The binder covers a surface of strands, helices and loops on which hydrophobic side chains lie beside positively charged ones. The target is a transposase IS110-like N-terminal domain-containing protein from Actinomycetes, and the binder is a nanobody. All structures and binding effects described here are computational predictions, not measurements.

Target sequence: MFYVGIDVHRKRSQVAVIDQDGQVLANRNVPNGVEPILKVIGGLPPGTPAASGAAYGTSWLVELLEDYGFAPHLVHPSRCKVIASARLKNDKAGAAILGQLLRADLLPEA

Starting nanobody: QVQLVESGGGLVQVGGSLRLSCVVSGSDFSLAIVGWYRQAPGKRREMVADIIPDGDPDYAGSVKGRFTISRDNAKKTSYLQMNNVKPEDTGVYYCRLLYGGFYWGQGTQVTVSS

Backbone model:
């Protein structure tokens, strides 16, 4: 079982892949867009849950995730201090915390 | 059945070079993320480098500028070029494949001697 955390920024996204034990298997910074993100997550099983720290203009990401068989989960980072704090530290931490909270069933979804 | 076979490990002098190989069978290698991890005695396994399908590599800070990961999709092989090796690079190096699941090789020993 895998869990994906995606933190979308203005031009780029941070994408983390986490296993059921919480091990980070990949954590990559890529350009925004369908192909760059699929280069990280496209090999994962259908139905893989993916959390995004919602930001302005993220509807393209939800469409991508649904179109390619992922289960999208959106959260506004300001509604969770742990997410907001991790994002301030660095991009890798922001993406990883989204996936970890999703794995633990602790994500405060919108 | 997915199989990963590492090779190229051995004894190398400080400042020297070594090239590791990982040959993958039983999967669609061209769609996978391939990674190299290492484990020193008494330490946790740590990421060294990984490379996504388009050939874009990422590195641990401790090896950046010294190690180069690459992939040859036609040969279903990943390489780790280790240059300017240091004593802290000693350990067992594992190849990992992420595609539909994740799979580990058996590891190859690298020993850096002065």

Numbering is sequential along each chain, and edits always refer to the binder. Initially, the CDR2 loop meets target Arg28, Lys39 and Lys92, CDR1 reaches Val40, and CDR3 covers Phe2, Leu25, Gly43 and Leu44. The starting design is the first running best.

## Trial 1

With P53V/R96K, the binder is predicted to bind more loosely. Binder Pro53 in CDR2 originally rests against target Lys39, while Arg96 in CDR3 lies against target Leu25 and hydrogen-bonds to its backbone. The variant cannot be placed reliably. Lysine keeps the charge but may not reproduce arginine's hydrogen-bonding geometry.

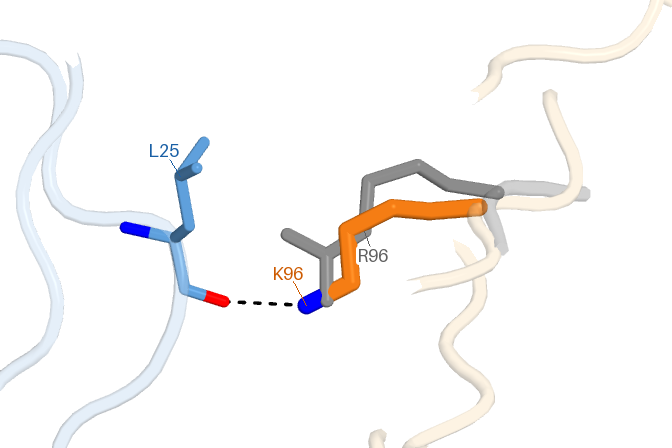
R96K beside target Leu25, with the old side chain gray, the new one orange and target residues blue. These views use one predicted model apiece and draw its polar contacts as dashes; the description keeps to bonds found in a majority of the models.

## Trial 2

Predicted binding goes down with I33M/Y99Q. These edits replace the side chains meeting target Val40 (from CDR1) and Gly43 (from CDR3), and the resulting pose is uncertain. Flexible methionine and polar glutamine may offer less well-defined packing surfaces.

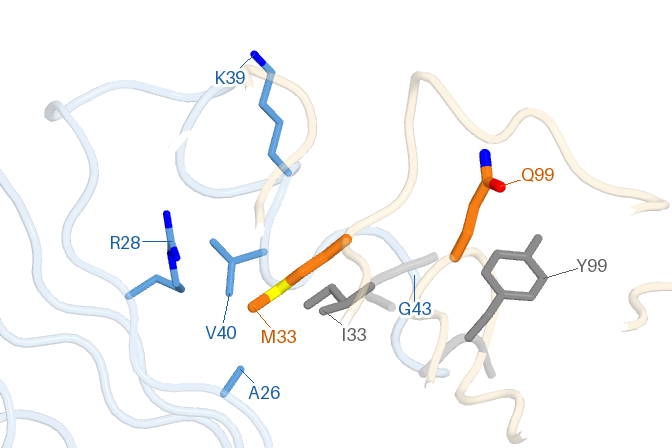
I33M/Y99Q with target Ala26, Arg28, Lys39, Val40 and Gly43.

## Trial 3

Against the target, P53D/D54Y performs worse than the running best in the model. Both original residues contact target Lys39, but the new contacts cannot be assigned. Moving the negative charge along CDR2 apparently does not offset losing proline's rigidity or adding tyrosine's bulk.

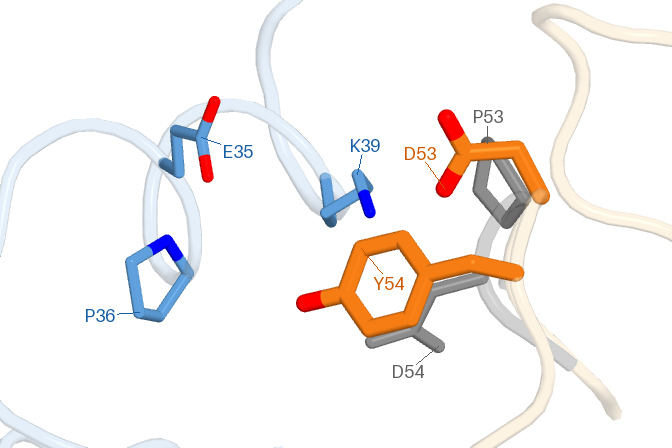
P53D/D54Y laid onto the earlier pose, with target Glu35, Pro36 and Lys39.

## Trial 4

Variant I52L/D54N behaves as an improved binder in the prediction. In CDR2, Leu52 keeps isoleucine's contact with target Arg28 and also reaches Val40, while Asn54 stays against target Lys39. The added hydrophobic contact is a plausible cause, although neither edit is tested alone. Both are carried forward.

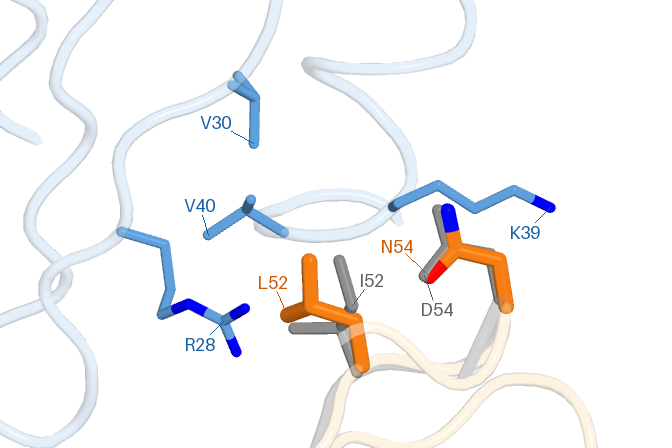
I52L/D54N with target Arg28, Val30, Lys39 and Val40.

## Trial 5

In the modelled complex, D56Y/G101F binds far less favorably than the running best. Binder Asp56 in CDR2 forms a salt bridge and a backbone hydrogen bond with target Arg28, and Gly101 in CDR3 grazes target Phe2. Tyrosine cannot form that salt bridge, but without a dependable pose the loss cannot be traced to either edit.

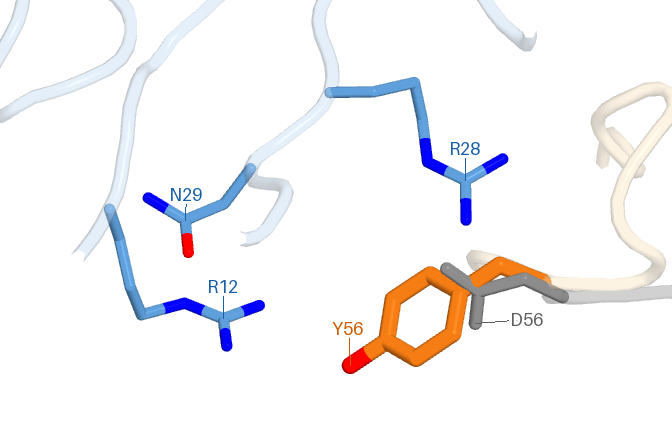
D56Y laid onto the earlier pose, with target Arg12, Arg28 and Asn29.

## Trial 6

Once P53T/G100F is introduced, the binder is expected to bind much more loosely, and its position is unresolved. Besides altering the contact with target Lys39, the pair replaces CDR3 Gly100, whose backbone hydrogen-bonds to that of target Gly43. Such a close approach may leave little room for a side chain.

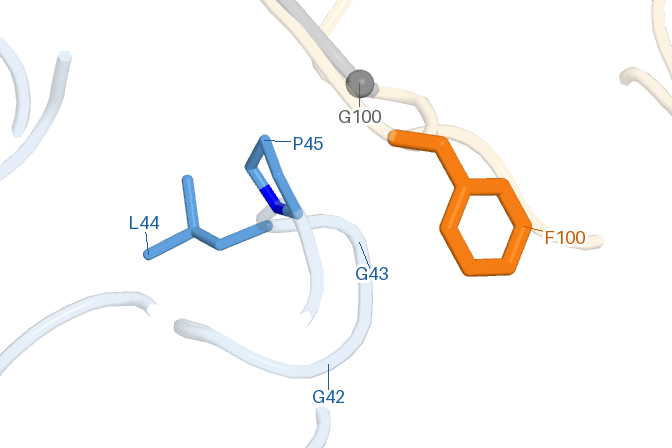
G100F with target Gly42, Gly43, Leu44 and Pro45.

## Trial 7

Computed binding falls steeply with D50Q/G100W. Glutamine removes the charge behind the salt bridge from CDR2 Asp50 to target Arg28, and tryptophan adds bulk at the backbone contact with target Gly43. Either could be responsible, and no trustworthy pose emerges.

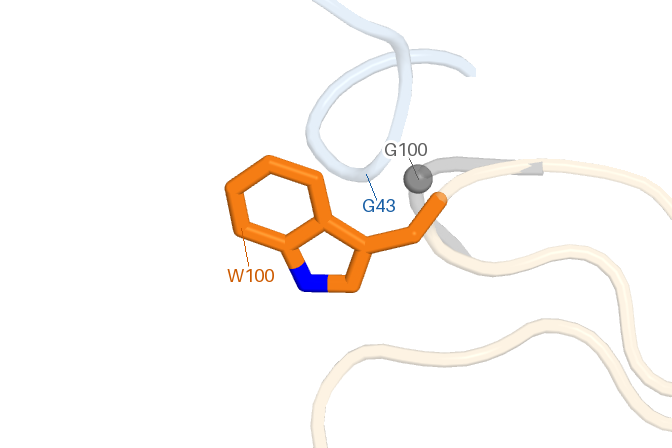
G100W laid onto the earlier pose, with target Gly43.

## Trial 8

D56E/F102S is predicted to perform about on par with the running best, which is retained. Binder Glu56 keeps the backbone hydrogen bond to target Arg28 but loses the salt bridge. In CDR3, Ser102 still meets target Phe2 but gives up phenylalanine's contact with Leu25. Neither lost contact appears essential here.

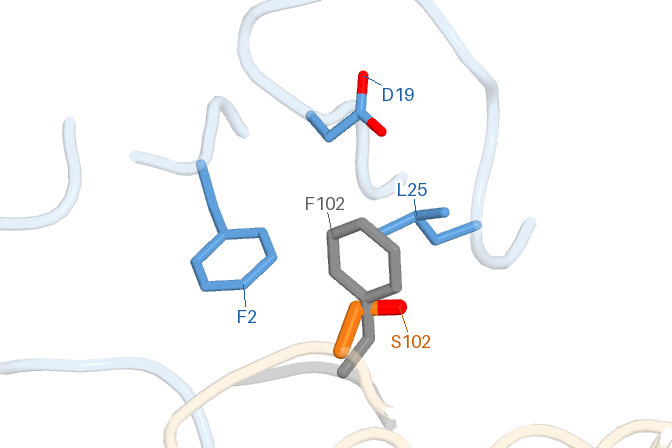
F102S with target Phe2, Asp19 and Leu25.

## Trial 9

Variant G101W/F102L is modelled as a greatly improved binder. Binder Trp101 brushes target Met1 as well as Phe2, while Leu102 keeps the contact with target Leu25 and leaves Phe2. Leucine suits this hydrophobic patch, but such modest changes do not explain the size of the gain. Both edits join the running best.

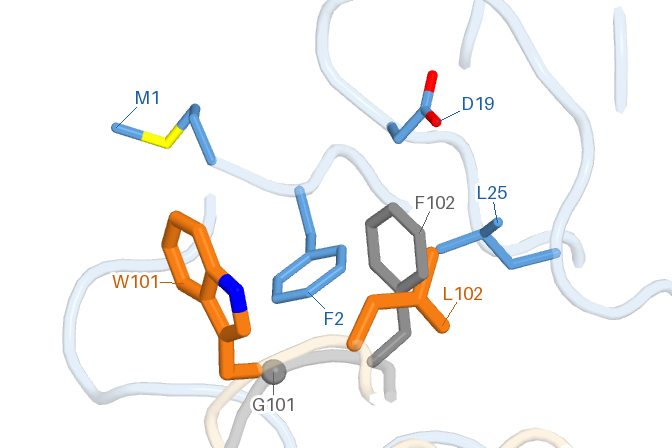
G101W/F102L with target Met1, Phe2, Asp19 and Leu25.

## Trial 10

In simulations, L52G/G100D binds far less favorably than the running best and has no clear placement. Glycine removes the binder side chain that now lies against target Arg28, Lys39 and Val40, probably leaving a gap. Aspartate also puts a charge at the backbone contact with target Gly43.

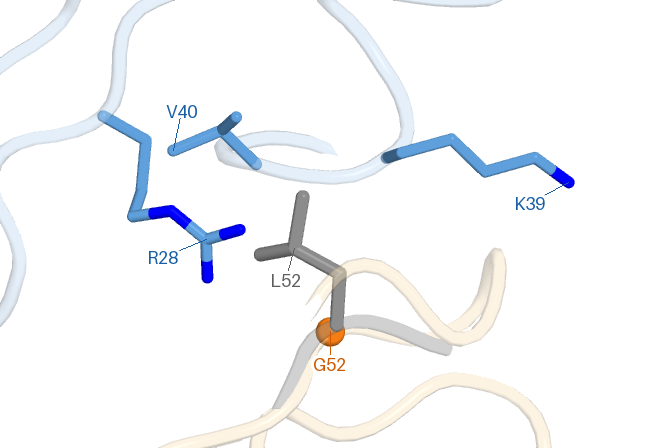
L52G laid onto the earlier pose, with target Arg28, Lys39 and Val40.

## Trial 11

With L31V/I33L, the binder is predicted to hold the target more loosely. In CDR1, position 31 only skims target Gly43 before and after. Leu33 trades isoleucine's packing against target Val40 for glancing contact with Leu25 and Ala26, and binder Tyr99 loses its contact with target Gly43. Side-chain shape thus seems to matter even when hydrophobicity is conserved.

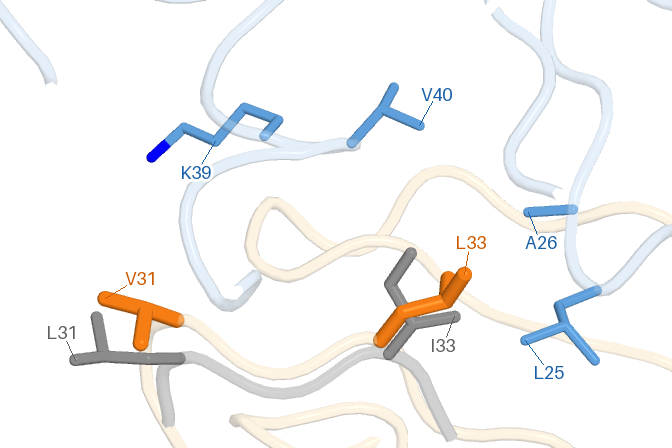
L31V/I33L with target Leu25, Ala26, Lys39 and Val40.

## Trial 12

Predicted binding drops sharply with P57Y/L98I, and the new contacts are uncertain. Binder Pro57 in CDR2 makes a backbone hydrogen bond to target Arg28, and Leu98 in CDR3 nestles among target Phe2, Leu25 and Leu44. Losing proline may loosen CDR2, and isoleucine's branch near the backbone may fit the hydrophobic cluster poorly.

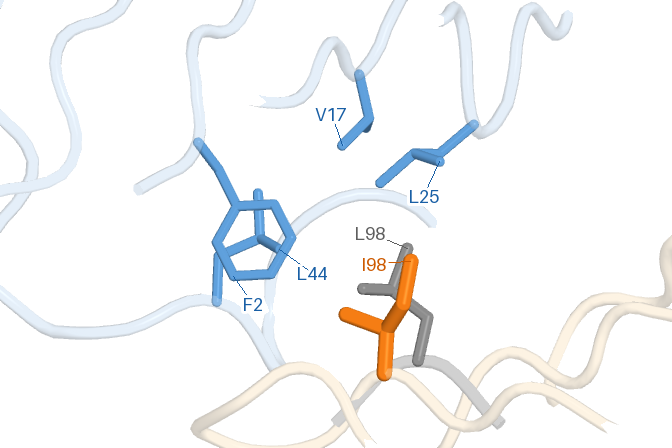
L98I with target Phe2, Val17, Leu25 and Leu44.

## Trial 13

D58N/Y99F performs worse than the running best in the calculation. Binder Asn58 in CDR2 stays against target Arg28 but loses aspartate's salt bridge to Lys92. Since Phe99 preserves the contact with target Gly43, the lost charge is the likelier cause, though tyrosine's hydroxyl could also matter.

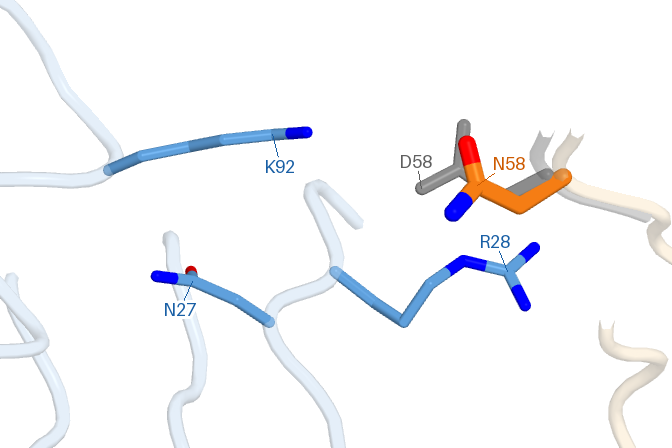
D58N with target Asn27, Arg28 and Lys92.

## Trial 14

Variant L52P/L98V is predicted to be a severely compromised binder, with no reliable pose. Both edits shorten binder leucines, one meeting target Arg28, Lys39 and Val40, the other Phe2, Leu25 and Leu44. The replacements may fail to fill those spaces, and proline could also distort CDR2.

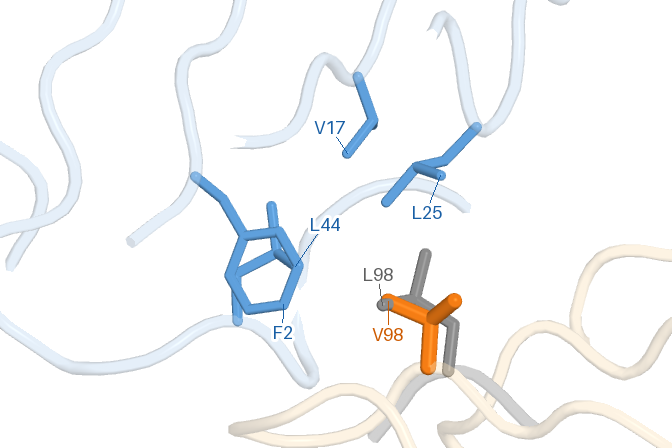
L98V with target Phe2, Val17, Leu25 and Leu44.

## Trial 15

In the modelled complex, P53I/P57T binds much less favorably than the running best. The replaced binder prolines contact target Lys39 and Arg28, respectively, and the variant's arrangement is doubtful. Their rings may help hold CDR2 in its binding shape.

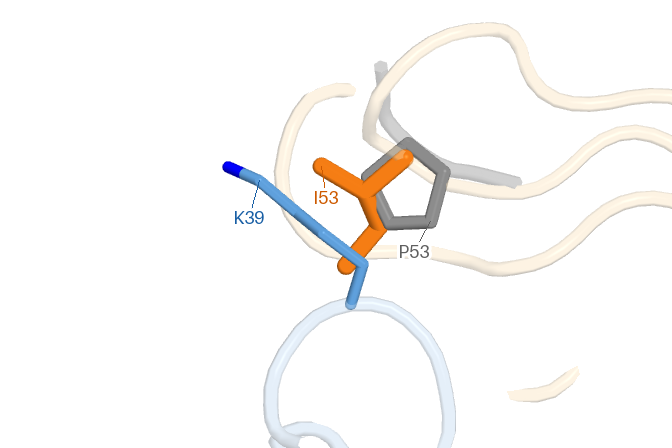
P53I laid onto the earlier pose, with target Lys39.

## Trial 16

Once I33T/L98D is introduced, the binder is expected to bind far more loosely. Threonine makes the side chain facing target Val40 smaller and more polar, and aspartate brings a charge to the site formed by target Phe2, Leu25 and Leu44. The pose is not dependable, but burying that charge would probably be costly.

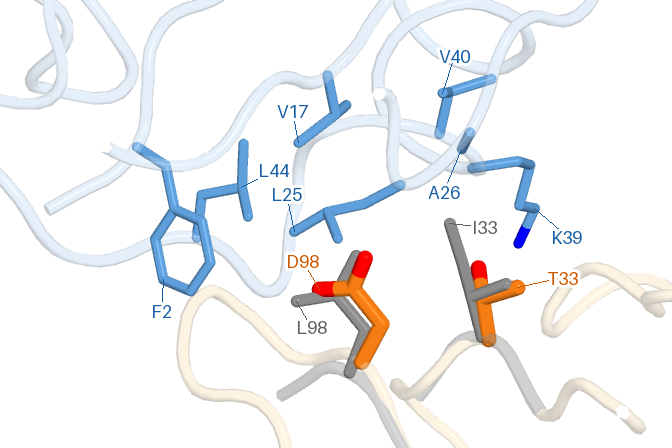
I33T/L98D laid onto the earlier pose, with target Phe2, Leu25, Val40 and Leu44.

## Trial 17

Computed binding goes down greatly with P57D/L102I. Yet binder Asp57 keeps the backbone hydrogen bond to target Arg28, and Ile102 adds target Phe2 to the existing Leu25 contact. The contacts do not explain the loss; reduced CDR2 rigidity is one possibility.

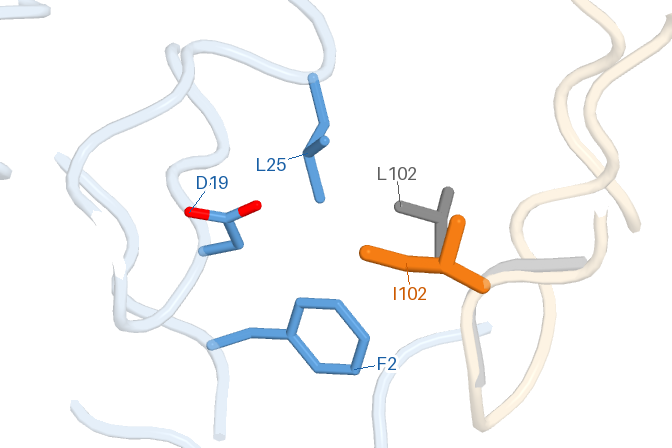
L102I with target Phe2, Asp19 and Leu25.

## Trial 18

Against the target, L31K/N54D is predicted to perform better than the running best. Binder Lys31, like leucine, only grazes target Gly43. The restored Asp54 remains against target Lys39 and now forms a salt bridge with it, a plausible though not isolated source of the gain. Both edits are kept.

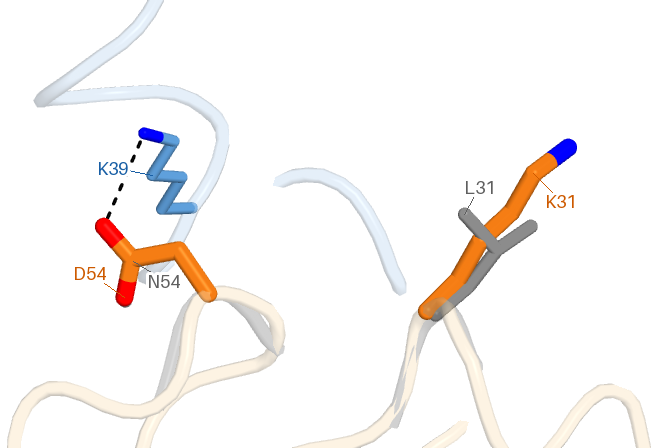
L31K/N54D with target Lys39.

## The resulting design

The best design overall is L31K/I52L/G101W/F102L, with position 54 back at its original aspartate. It is predicted to bind far better than the start, and its interface is modelled with confidence.

Final sequence: QVQLVESGGGLVQVGGSLRLSCVVSGSDFSKAIVGWYRQAPGKRREMVADILPDGDPDYAGSVKGRFTISRDNAKKTSYLQMNNVKPEDTGVYYCRLLYGWLYWGQGTQVTVSS

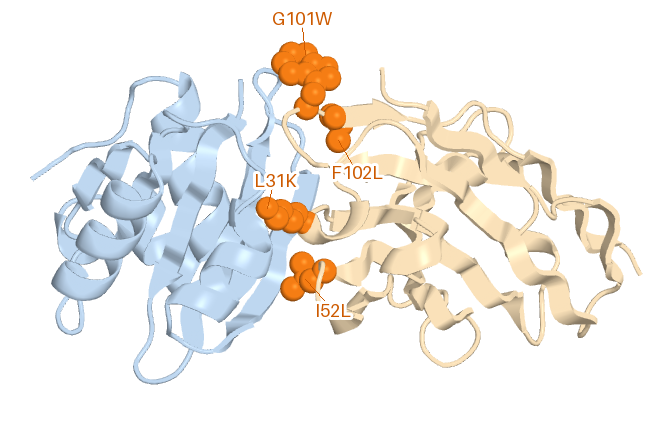
The final complex, with the target pale blue, the binder pale orange and side chains that differ from the start as orange spheres.

## What the target wants

Because every trial pairs edits, preferences at single positions remain inferences. The predictions favor an acidic CDR2, with binder Asp50 and Asp56 facing target Arg28, Asp54 facing Lys39 and Asp58 facing Lys92, although glutamate appears tolerable at 56. They also favor keeping binder Pro53 and Pro57, and covering target Val40 with Ile33 and Leu52.

In CDR3, they favor binder Leu98 against target Phe2, Leu25 and Leu44, with Trp101 and Leu102 together alongside. Binder Arg96 and Gly100 supply hydrogen bonds to the backbone of target Leu25 and Gly43, respectively, and binder Tyr99 lies against Gly43.

The predictions disfavor adding a side chain at binder position 100, replacing the CDR2 prolines, removing the charge at 50 or 58, shrinking Leu52, and changing the shape or polarity of Ile33 or Leu98.